A leucine on one helix of the target, a ketosteroid isomerase-like protein from Frankia, lies under a cluster of phenylalanines from the starting nanobody. All structures and binding outcomes here are computed predictions, not measurements.

Target sequence: MTIAPDAVAVVRAFTTALGAGDVGTCLGLLAEDIVFAEAASLPFGGEWVGKSGFVALLKAVGRDYDVRLEPPTVDAAGDAVLVRVFGTFTSRRTGRSMPMKVLDLYRLRDGLVVRVDVYYQDCLALRELGGHPSDGAAEAATR

Starting nanobody (VHH): EVQLVESGGGLVQAGGSLRLSCVASGIISIFSELAWYRQPPGNERDWVATIFFNLTSYADSVKGRFTVSRDNAKNTLYLQMNSLEPEDTATYYCWDKDRDIWGQGTLVTVSS

Predicted starting complex, target first:
Amino acid sequence: MTIAPDAVAVVRAFTTALGAGDVGTCLGLLAEDIVFAEAASLPFGGEWVGKSGFVALLKAVGRDYDVRLEPPTVDAAGDAVLVRVFGTFTSRRTGRSMPMKVLDLYRLRDGLVVRVDVYYQDCLALRELGGHPSDGAAEAATR
Amino acid sequence: EVQLVESGGGLVQAGGSLRLSCVASGIISIFSELAWYRQPPGNERDWVATIFFNLTSYADSVKGRFTVSRDNAKNTLYLQMNSLEPEDTATYYCWDKDRDIWGQGTLVTVSS
Repeated sequence: MTIAPDAVAVVRAFTTALGAGDVGTCLGLLAEDIVFAEAASLPFGGEWVGKSGFVALLKAVGRDYDVRLEPPTVDAAGDAVLVRVFGTFTSRRTGRSMPMKVLDLYRLRDGLVVRVDVYYQDCLALRELGGHPSDGAAEAATR
Repeated sequence: EVQLVESGGGLVQAGGSLRLSCVASGIISIFSELAWYRQPPGNERDWVATIFFNLTSYADSVKGRFTVSRDNAKNTLYLQMNSLEPEDTATYYCWDKDRDIWGQGTLVTVSS
């Protein structure tokens, strides 16, 4: 099974735009029914649906972290596109930082990104960096 | 502890332009939701513009005249103000929404 050559180019365009903070370009590369699946144990875990879901995900990440991303590598992986991400997460609460390796698995439909599954090397360390759920006032405040 | 410091305010004639800066002393990234507010003399603080990544929104009174932008490498938020009117006279504040912190403000006076 082969992936269309332009799929890697689309994902590279998406990751380049994201690293540059160009959310408008990112949105244009996403299908309307895009799903971002984030690791459930993280404060921003779960499935984020649609273009508005993508923006909401970015805001959810920003509540606990500042993130600086290095340019990723983008490669075909069977019928999907694999992105190897290296980033530095900084806790907004404490100012402490840690590096994190992340794998993103992209699936496309009709030249648009339709699903991204995100895998963190160390979810527990990242969760701890983001602070105690005593700031879980954010979870409690949803009531 | 993050601090926000505005600069670039001053006296300008109507029709003129001015660029405000807001420099963060700590980590501000594209994941920060940042805003400009202004407080006209004797009035309440009014929203002016918001930026998150490159998504921007503006109060109707400033659309087409003001532009918010950011420089992530410098941890700096900008407000470019063009076609200034006397009604734009105010102290301008930057705000980090997630931390709920404000700068000290910078005064802009637009003379007729």

That leucine is the target's Leu58, and the phenylalanines are the binder's Phe31 in CDR1 and Phe52 and Phe53 in CDR2. Numbering runs sequentially along each chain and follows no antibody scheme. Each trial mutates the baseline, the best design so far.

## Trial 1: F31D

With F31D in place, the binder is predicted to underperform the baseline. Phe31 rests against the target's Leu58, Val61, Gly62 and Val67, while the aspartate variant cannot be placed reliably. This nonpolar patch probably offers a carboxylate nothing in return for the water it must shed.

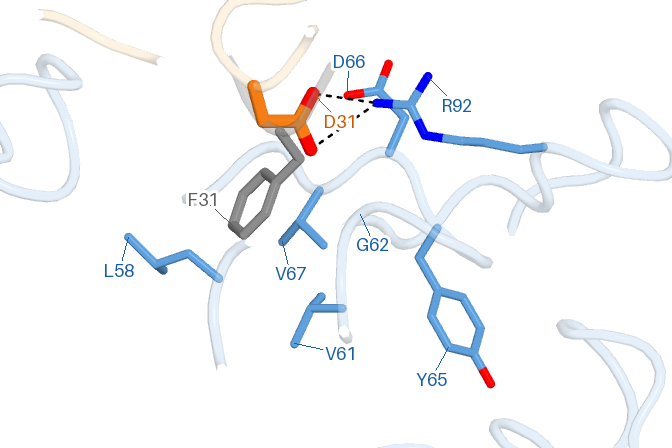
F31D beside target Leu58, Val61, Gly62 and Val67, with the old side chain gray, the new one orange and the target's residues blue. Only one of the repeated predictions is pictured each time, with dashes for its possible hydrogen bonds; a bond that most other predictions lack is treated as absent in the text.

## Trial 2: N54G

With N54G, predicted affinity falls sharply. Asn54 in CDR2 pairs its backbone with that of the target's Gly21, and also hydrogen-bonds to target Asp22 and the backbone of Val23 and Gly24. The variant has no dependable pose, plausibly because glycine both removes the side-chain bonds and loosens the loop.

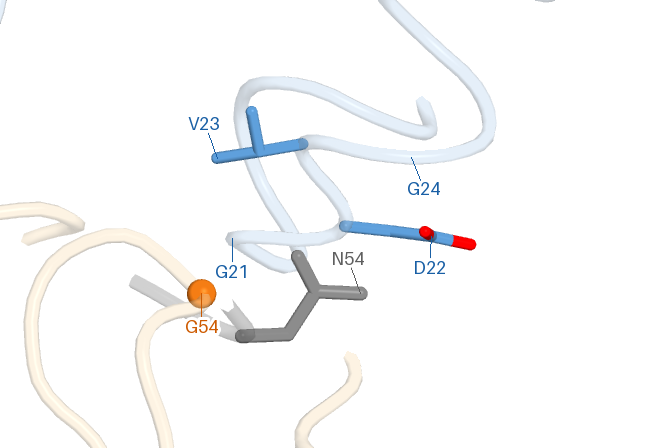
N54G beside target Gly21, Asp22, Val23 and Gly24.

## Trial 3: S29I+L55F

In the S29I+L55F variant, the modelled hold on the target is much weaker. Ser29 in CDR1 hydrogen-bonds to the target's Asp66, and Leu55 in CDR2 lies against the target's Val23 and Val55. Isoleucine cannot make that bond and phenylalanine may fit poorly, but the pose is uncertain and the two effects cannot be separated.

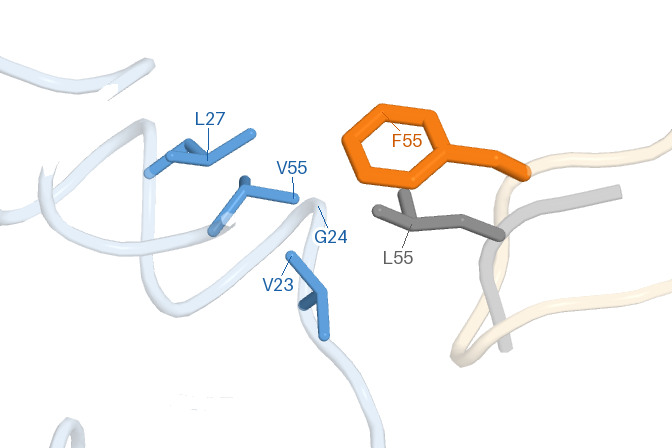
L55F beside target Val23, Gly24, Leu27 and Val55.

## Trial 4: F31A

Checked computationally, F31A looks like a wash, and the baseline keeps Phe31. Alanine gives up the ring's packing and only grazes the target's Gly62. The binder's Asn54 loses its backbone bond to target Gly21, while its Asp98 gains a salt bridge to target Arg92, which may compensate. Set beside F31D, this suggests that a charge here costs more than a missing ring.

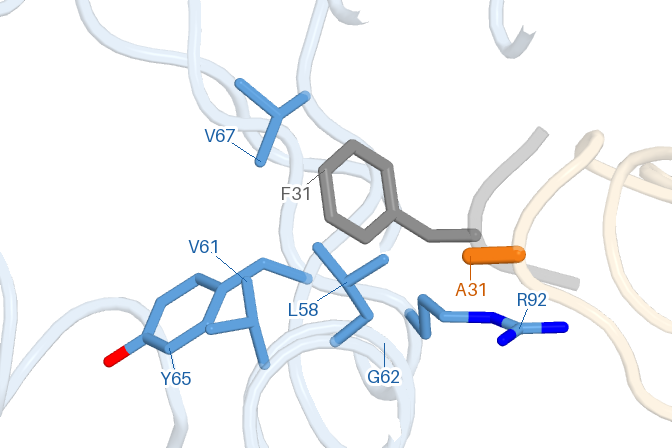
F31A near target Leu58, Val61, Gly62 and Val67.

## Trial 5: N54Y+D98Y

With N54Y+D98Y in place, the binder is expected to bind less well than the baseline. One tyrosine replaces the well-connected Asn54, and the other replaces Asp98 in CDR3, which only brushes the target's Gly62 and Arg63. No clear pose emerges. Losing the asparagine's hydrogen bonds is a plausible cause, though neither mutation is tested alone.

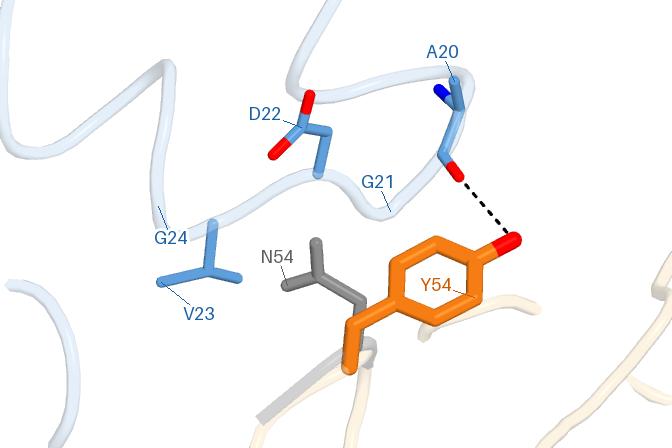
N54Y along target Ala20 to Gly24.

## Trial 6: I30Y+S32N

With I30Y+S32N, predicted affinity rises greatly, and both CDR1 mutations enter the baseline. Ile30 leans on the target's Gly21 alone, whereas Tyr30 also covers target Ala20 and hydrogen-bonds to its backbone. Ser32 hydrogen-bonds to the target's Arg92, but Asn32 here only skims that residue and target Asp66. The binder's Asp98 now settles against the same arginine. Tyrosine's reach and hydroxyl suit an exposed stretch of backbone, but the credit belongs to the pair.

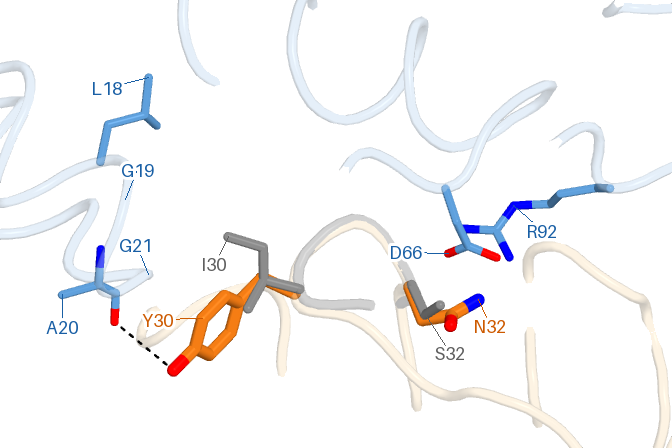
I30Y+S32N with target Ala20, Gly21, Asp66 and Arg92.

## Trial 7: L55Y

In the L55Y variant, the computed hold on the target is far weaker. Leu55 sits against the target's Val23 and Val55, while tyrosine finds no lasting contact. A new backbone hydrogen bond from the binder's Ile28 to the target's Arg68 does not rescue the design. The valines seem to prefer a compact aliphatic partner.

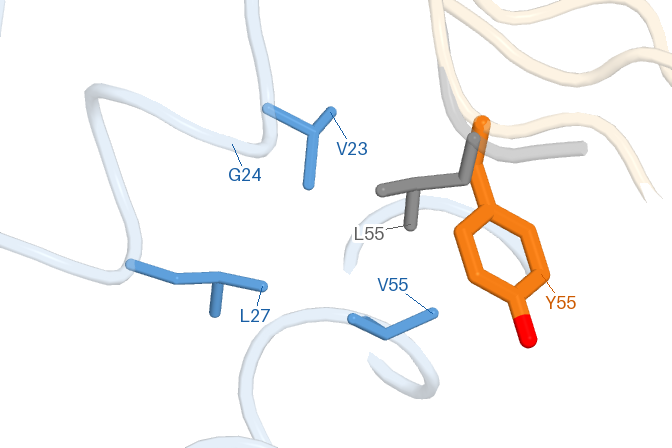
L55Y near target Val23, Gly24, Leu27 and Val55.

## Trial 8: F52P

In the prediction, F52P looks like a major downgrade. Phe52 spans the target's Val55, Leu58 and Lys59, and the proline variant finds no convincing placement. Proline probably leaves that helix face uncovered, and its constrained backbone may also distort CDR2.

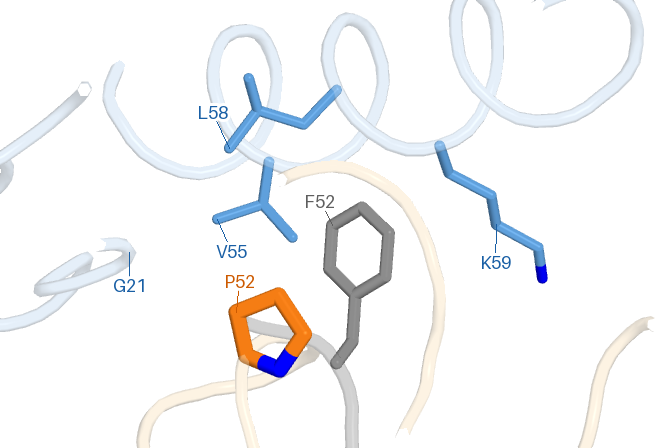
F52P with target Gly21, Val55, Leu58 and Lys59.

## Trial 9: N54A

With N54A in place, the binder is predicted to fall short of the baseline. Alanine keeps the backbone bond to the target's Gly21 but loses asparagine's bonds to target Asp22, Val23 and Gly24. The binder's Leu55 also comes off the target's Val55. Because the backbone pairing survives, the amide side chain appears to matter in its own right.

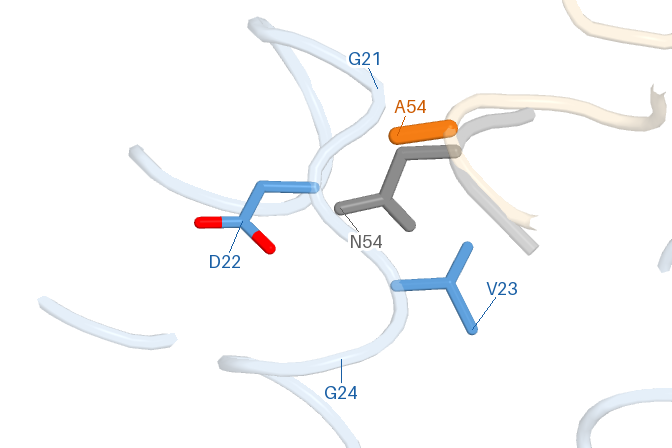
N54A beside target Gly21, Asp22, Val23 and Gly24.

## Trial 10: F52I

With F52I, modelled affinity drops steeply. Isoleucine keeps the ring's contact with the target's Lys59 but misses Val55 and Leu58 on the same helix, and the pose shifts. The binder's Ser29 loses its bond to target Asp66, and its Tyr30 leaves target Ala20. New contacts, binder Leu55 on target Leu27 and a salt bridge from binder Asp98 to target Lys59, do not make up the loss. Being hydrophobic is apparently not enough at this position.

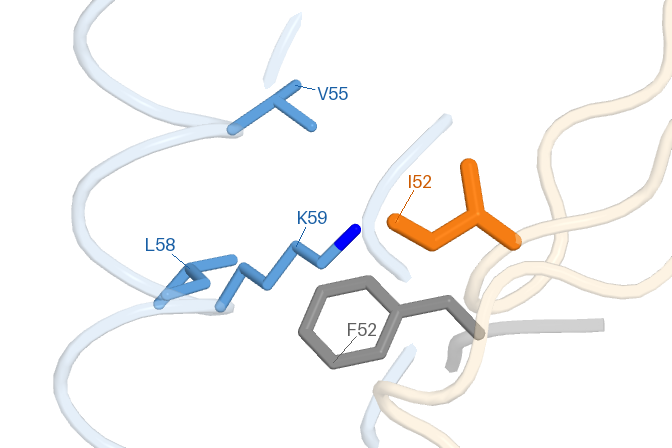
F52I against target Val55, Leu58 and Lys59.

## Trial 11: D98S

In the D98S variant, the predicted hold on the target is stronger, and Ser98 joins the baseline. Asp98 lies against the target's Arg92, while serine makes only glancing contact with target Gly62, Arg63 and Arg92. The binder's Arg99 also loses a salt bridge to target Asp66. These contacts do not explain the gain.

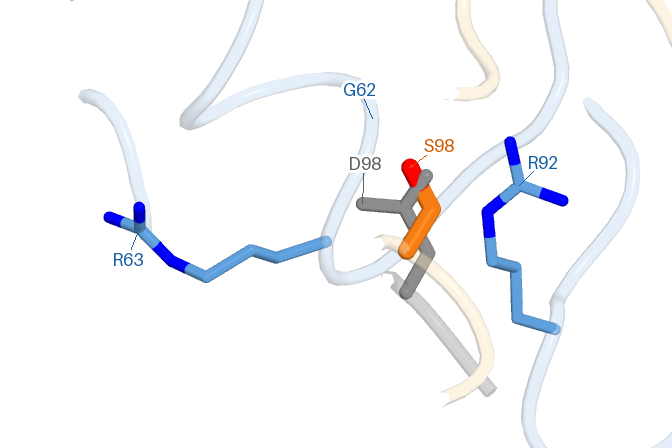
D98S near target Gly62, Arg63 and Arg92.

## Trial 12: F31W

Checked computationally, F31W looks like an upgrade, and it is carried forward. Trp31 keeps phenylalanine's contacts with the target's Leu58, Val61, Gly62 and Val67. It adds a hydrogen bond to the Val67 backbone, and its own backbone bonds to target Arg92. The binder's Phe53 now reaches target Leu18 as well. Since alanine roughly matches phenylalanine in the starting design, the gain may owe more to these additions than to bulk, as indole offers a donor that phenyl lacks.

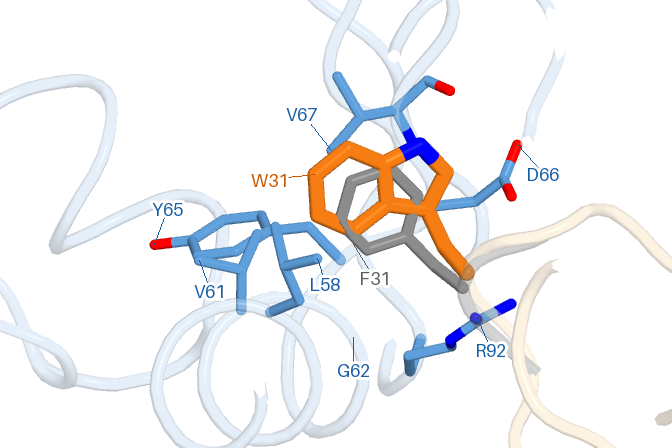
F31W with target Leu58, Val61, Gly62, Val67 and Arg92.

## Trial 13: Y30V+N54R

With Y30V+N54R in place, the binder is expected to underperform the baseline. Val30 gives up tyrosine's contacts with the target's Ala20 and Gly21. Arg54 keeps the backbone pairing with target Gly21 and bonds to the Ala20 backbone, but lacks asparagine's bonds to target Asp22, Val23 and Gly24. The binder's Trp31 also loses its bond to target Arg92, and its Phe53 leaves target Leu18. Either mutation, or both, could be responsible.

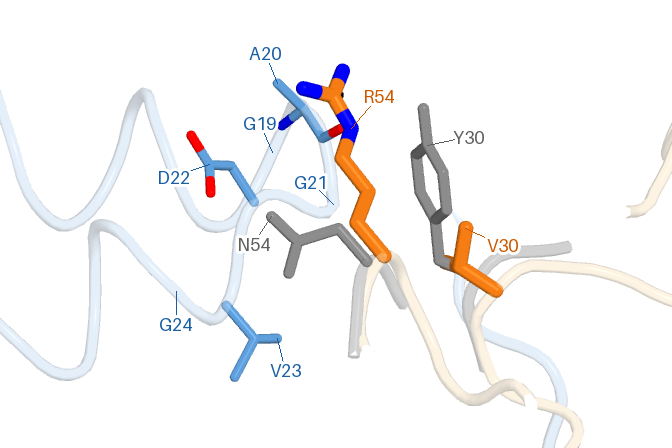
Y30V+N54R along target Gly19 to Gly24.

## Trial 14: L55K

With L55K, predicted affinity falls a long way. Lysine abandons leucine's seat on the target's Val23 and Val55 and finds no stable partner. Like tyrosine, it is longer than leucine and has a polar tip, probably a poor match for this small nonpolar patch.

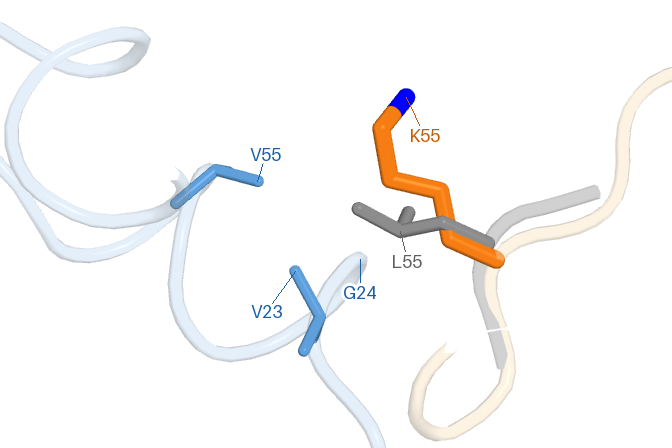
L55K near target Val23, Gly24 and Val55.

## Trial 15: F52V

In the F52V variant, the modelled hold on the target is much weaker. Like isoleucine, valine touches the target's Lys59 but not its Val55 or Leu58, and the binder's Phe53 loses target Leu18. Both branched side chains seem to lack the ring's reach and flat surface.

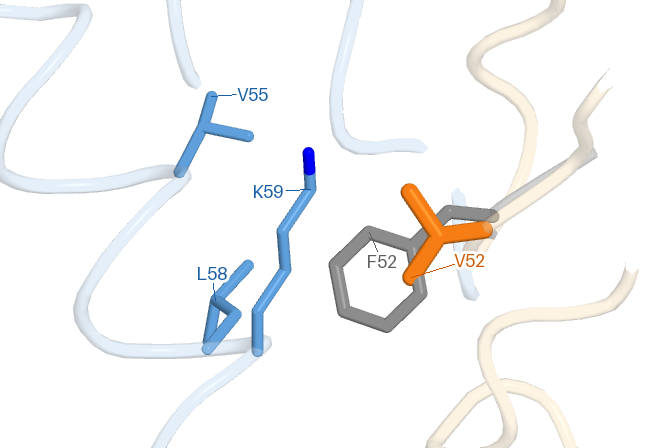
F52V against target Val55, Leu58 and Lys59.

## Trial 16: N32E

In the prediction, N32E looks like a downgrade. In the current baseline, Asn32 hydrogen-bonds to the target's Arg92. Glutamate forms a salt bridge with that arginine but also sits close to the target's Asp66, and the binder's Phe53 slips off target Leu18. Repulsion between the carboxylates may outweigh the new bridge.

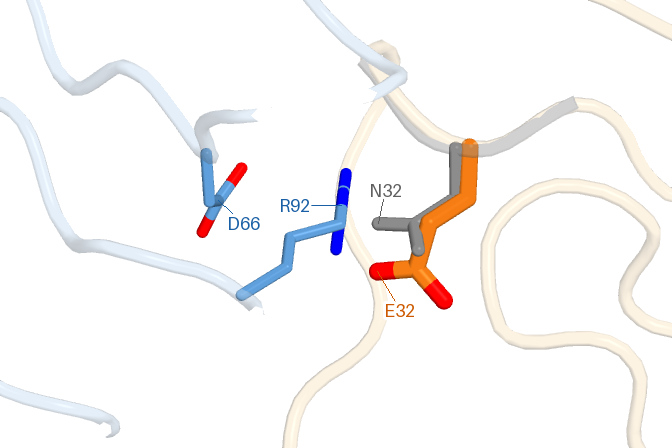
N32E with target Asp66 and Arg92.

## Trial 17: F53E

With F53E in place, the binder is predicted to trail the baseline by a wide margin. Phe53 nestles among the target's Leu18, Gly21, Val23 and Leu58, and the glutamate variant has no trustworthy pose. Lost packing and a charge in nonpolar surroundings are both likely costs.

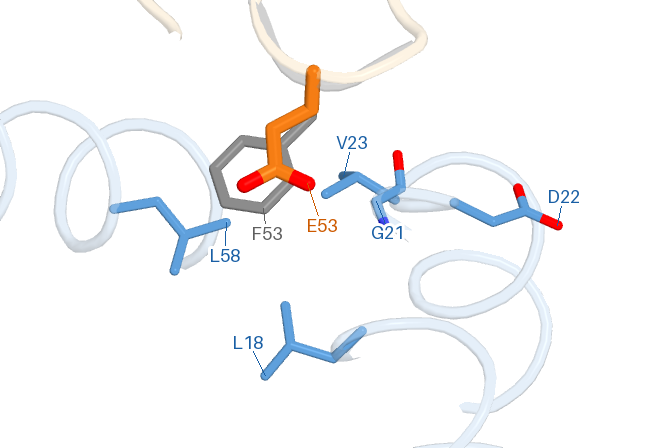
F53E, laid onto the earlier design's pose, among target Leu18, Gly21, Val23 and Leu58.

## What this target wants

The best design is I30Y+F31W+S32N+D98S, which is predicted to bind far better than the start and has a confidently modelled interface.

Final sequence: EVQLVESGGGLVQAGGSLRLSCVASGIISYWNELAWYRQPPGNERDWVATIFFNLTSYADSVKGRFTVSRDNAKNTLYLQMNSLEPEDTATYYCWDKSRDIWGQGTLVTVSS

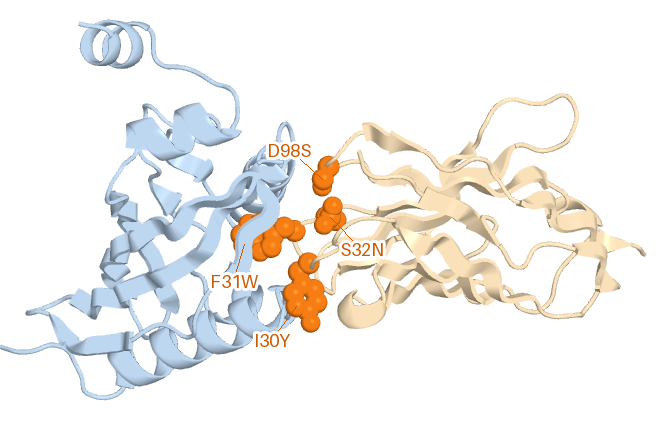
The final complex, with the target pale blue, the binder pale orange and the side chains that differ from the start as orange spheres.

The predictions favor an interface carried by CDR1 and CDR2, with aromatic rings gathered around the target's Leu58. In CDR2, they favor Phe52 across the helix face, Phe53 in the neighboring nonpolar patch, the compact Leu55 on the target's valines, and Asn54 bonding along target Gly21 to Gly24.

In CDR1, they favor Trp31 and Tyr30, which both combine packing with hydrogen bonds to the target's backbone, although Tyr30 is never tested alone. At the polar edge, neutral Asn32 and Ser98 fare better than acidic residues at those binder positions. The binder's Ser29 and Glu33 keep their bonds to target Asp66 and Lys59 respectively, but no trial isolates their value.

The predictions argue against acidic side chains at binder positions 31, 32 and 53, proline or branched aliphatics at 52, trimming Asn54, and long, polar-tipped residues at 55. A salt bridge to the target's Arg92 is no assurance of better predicted binding, perhaps because its Asp66 lies so near.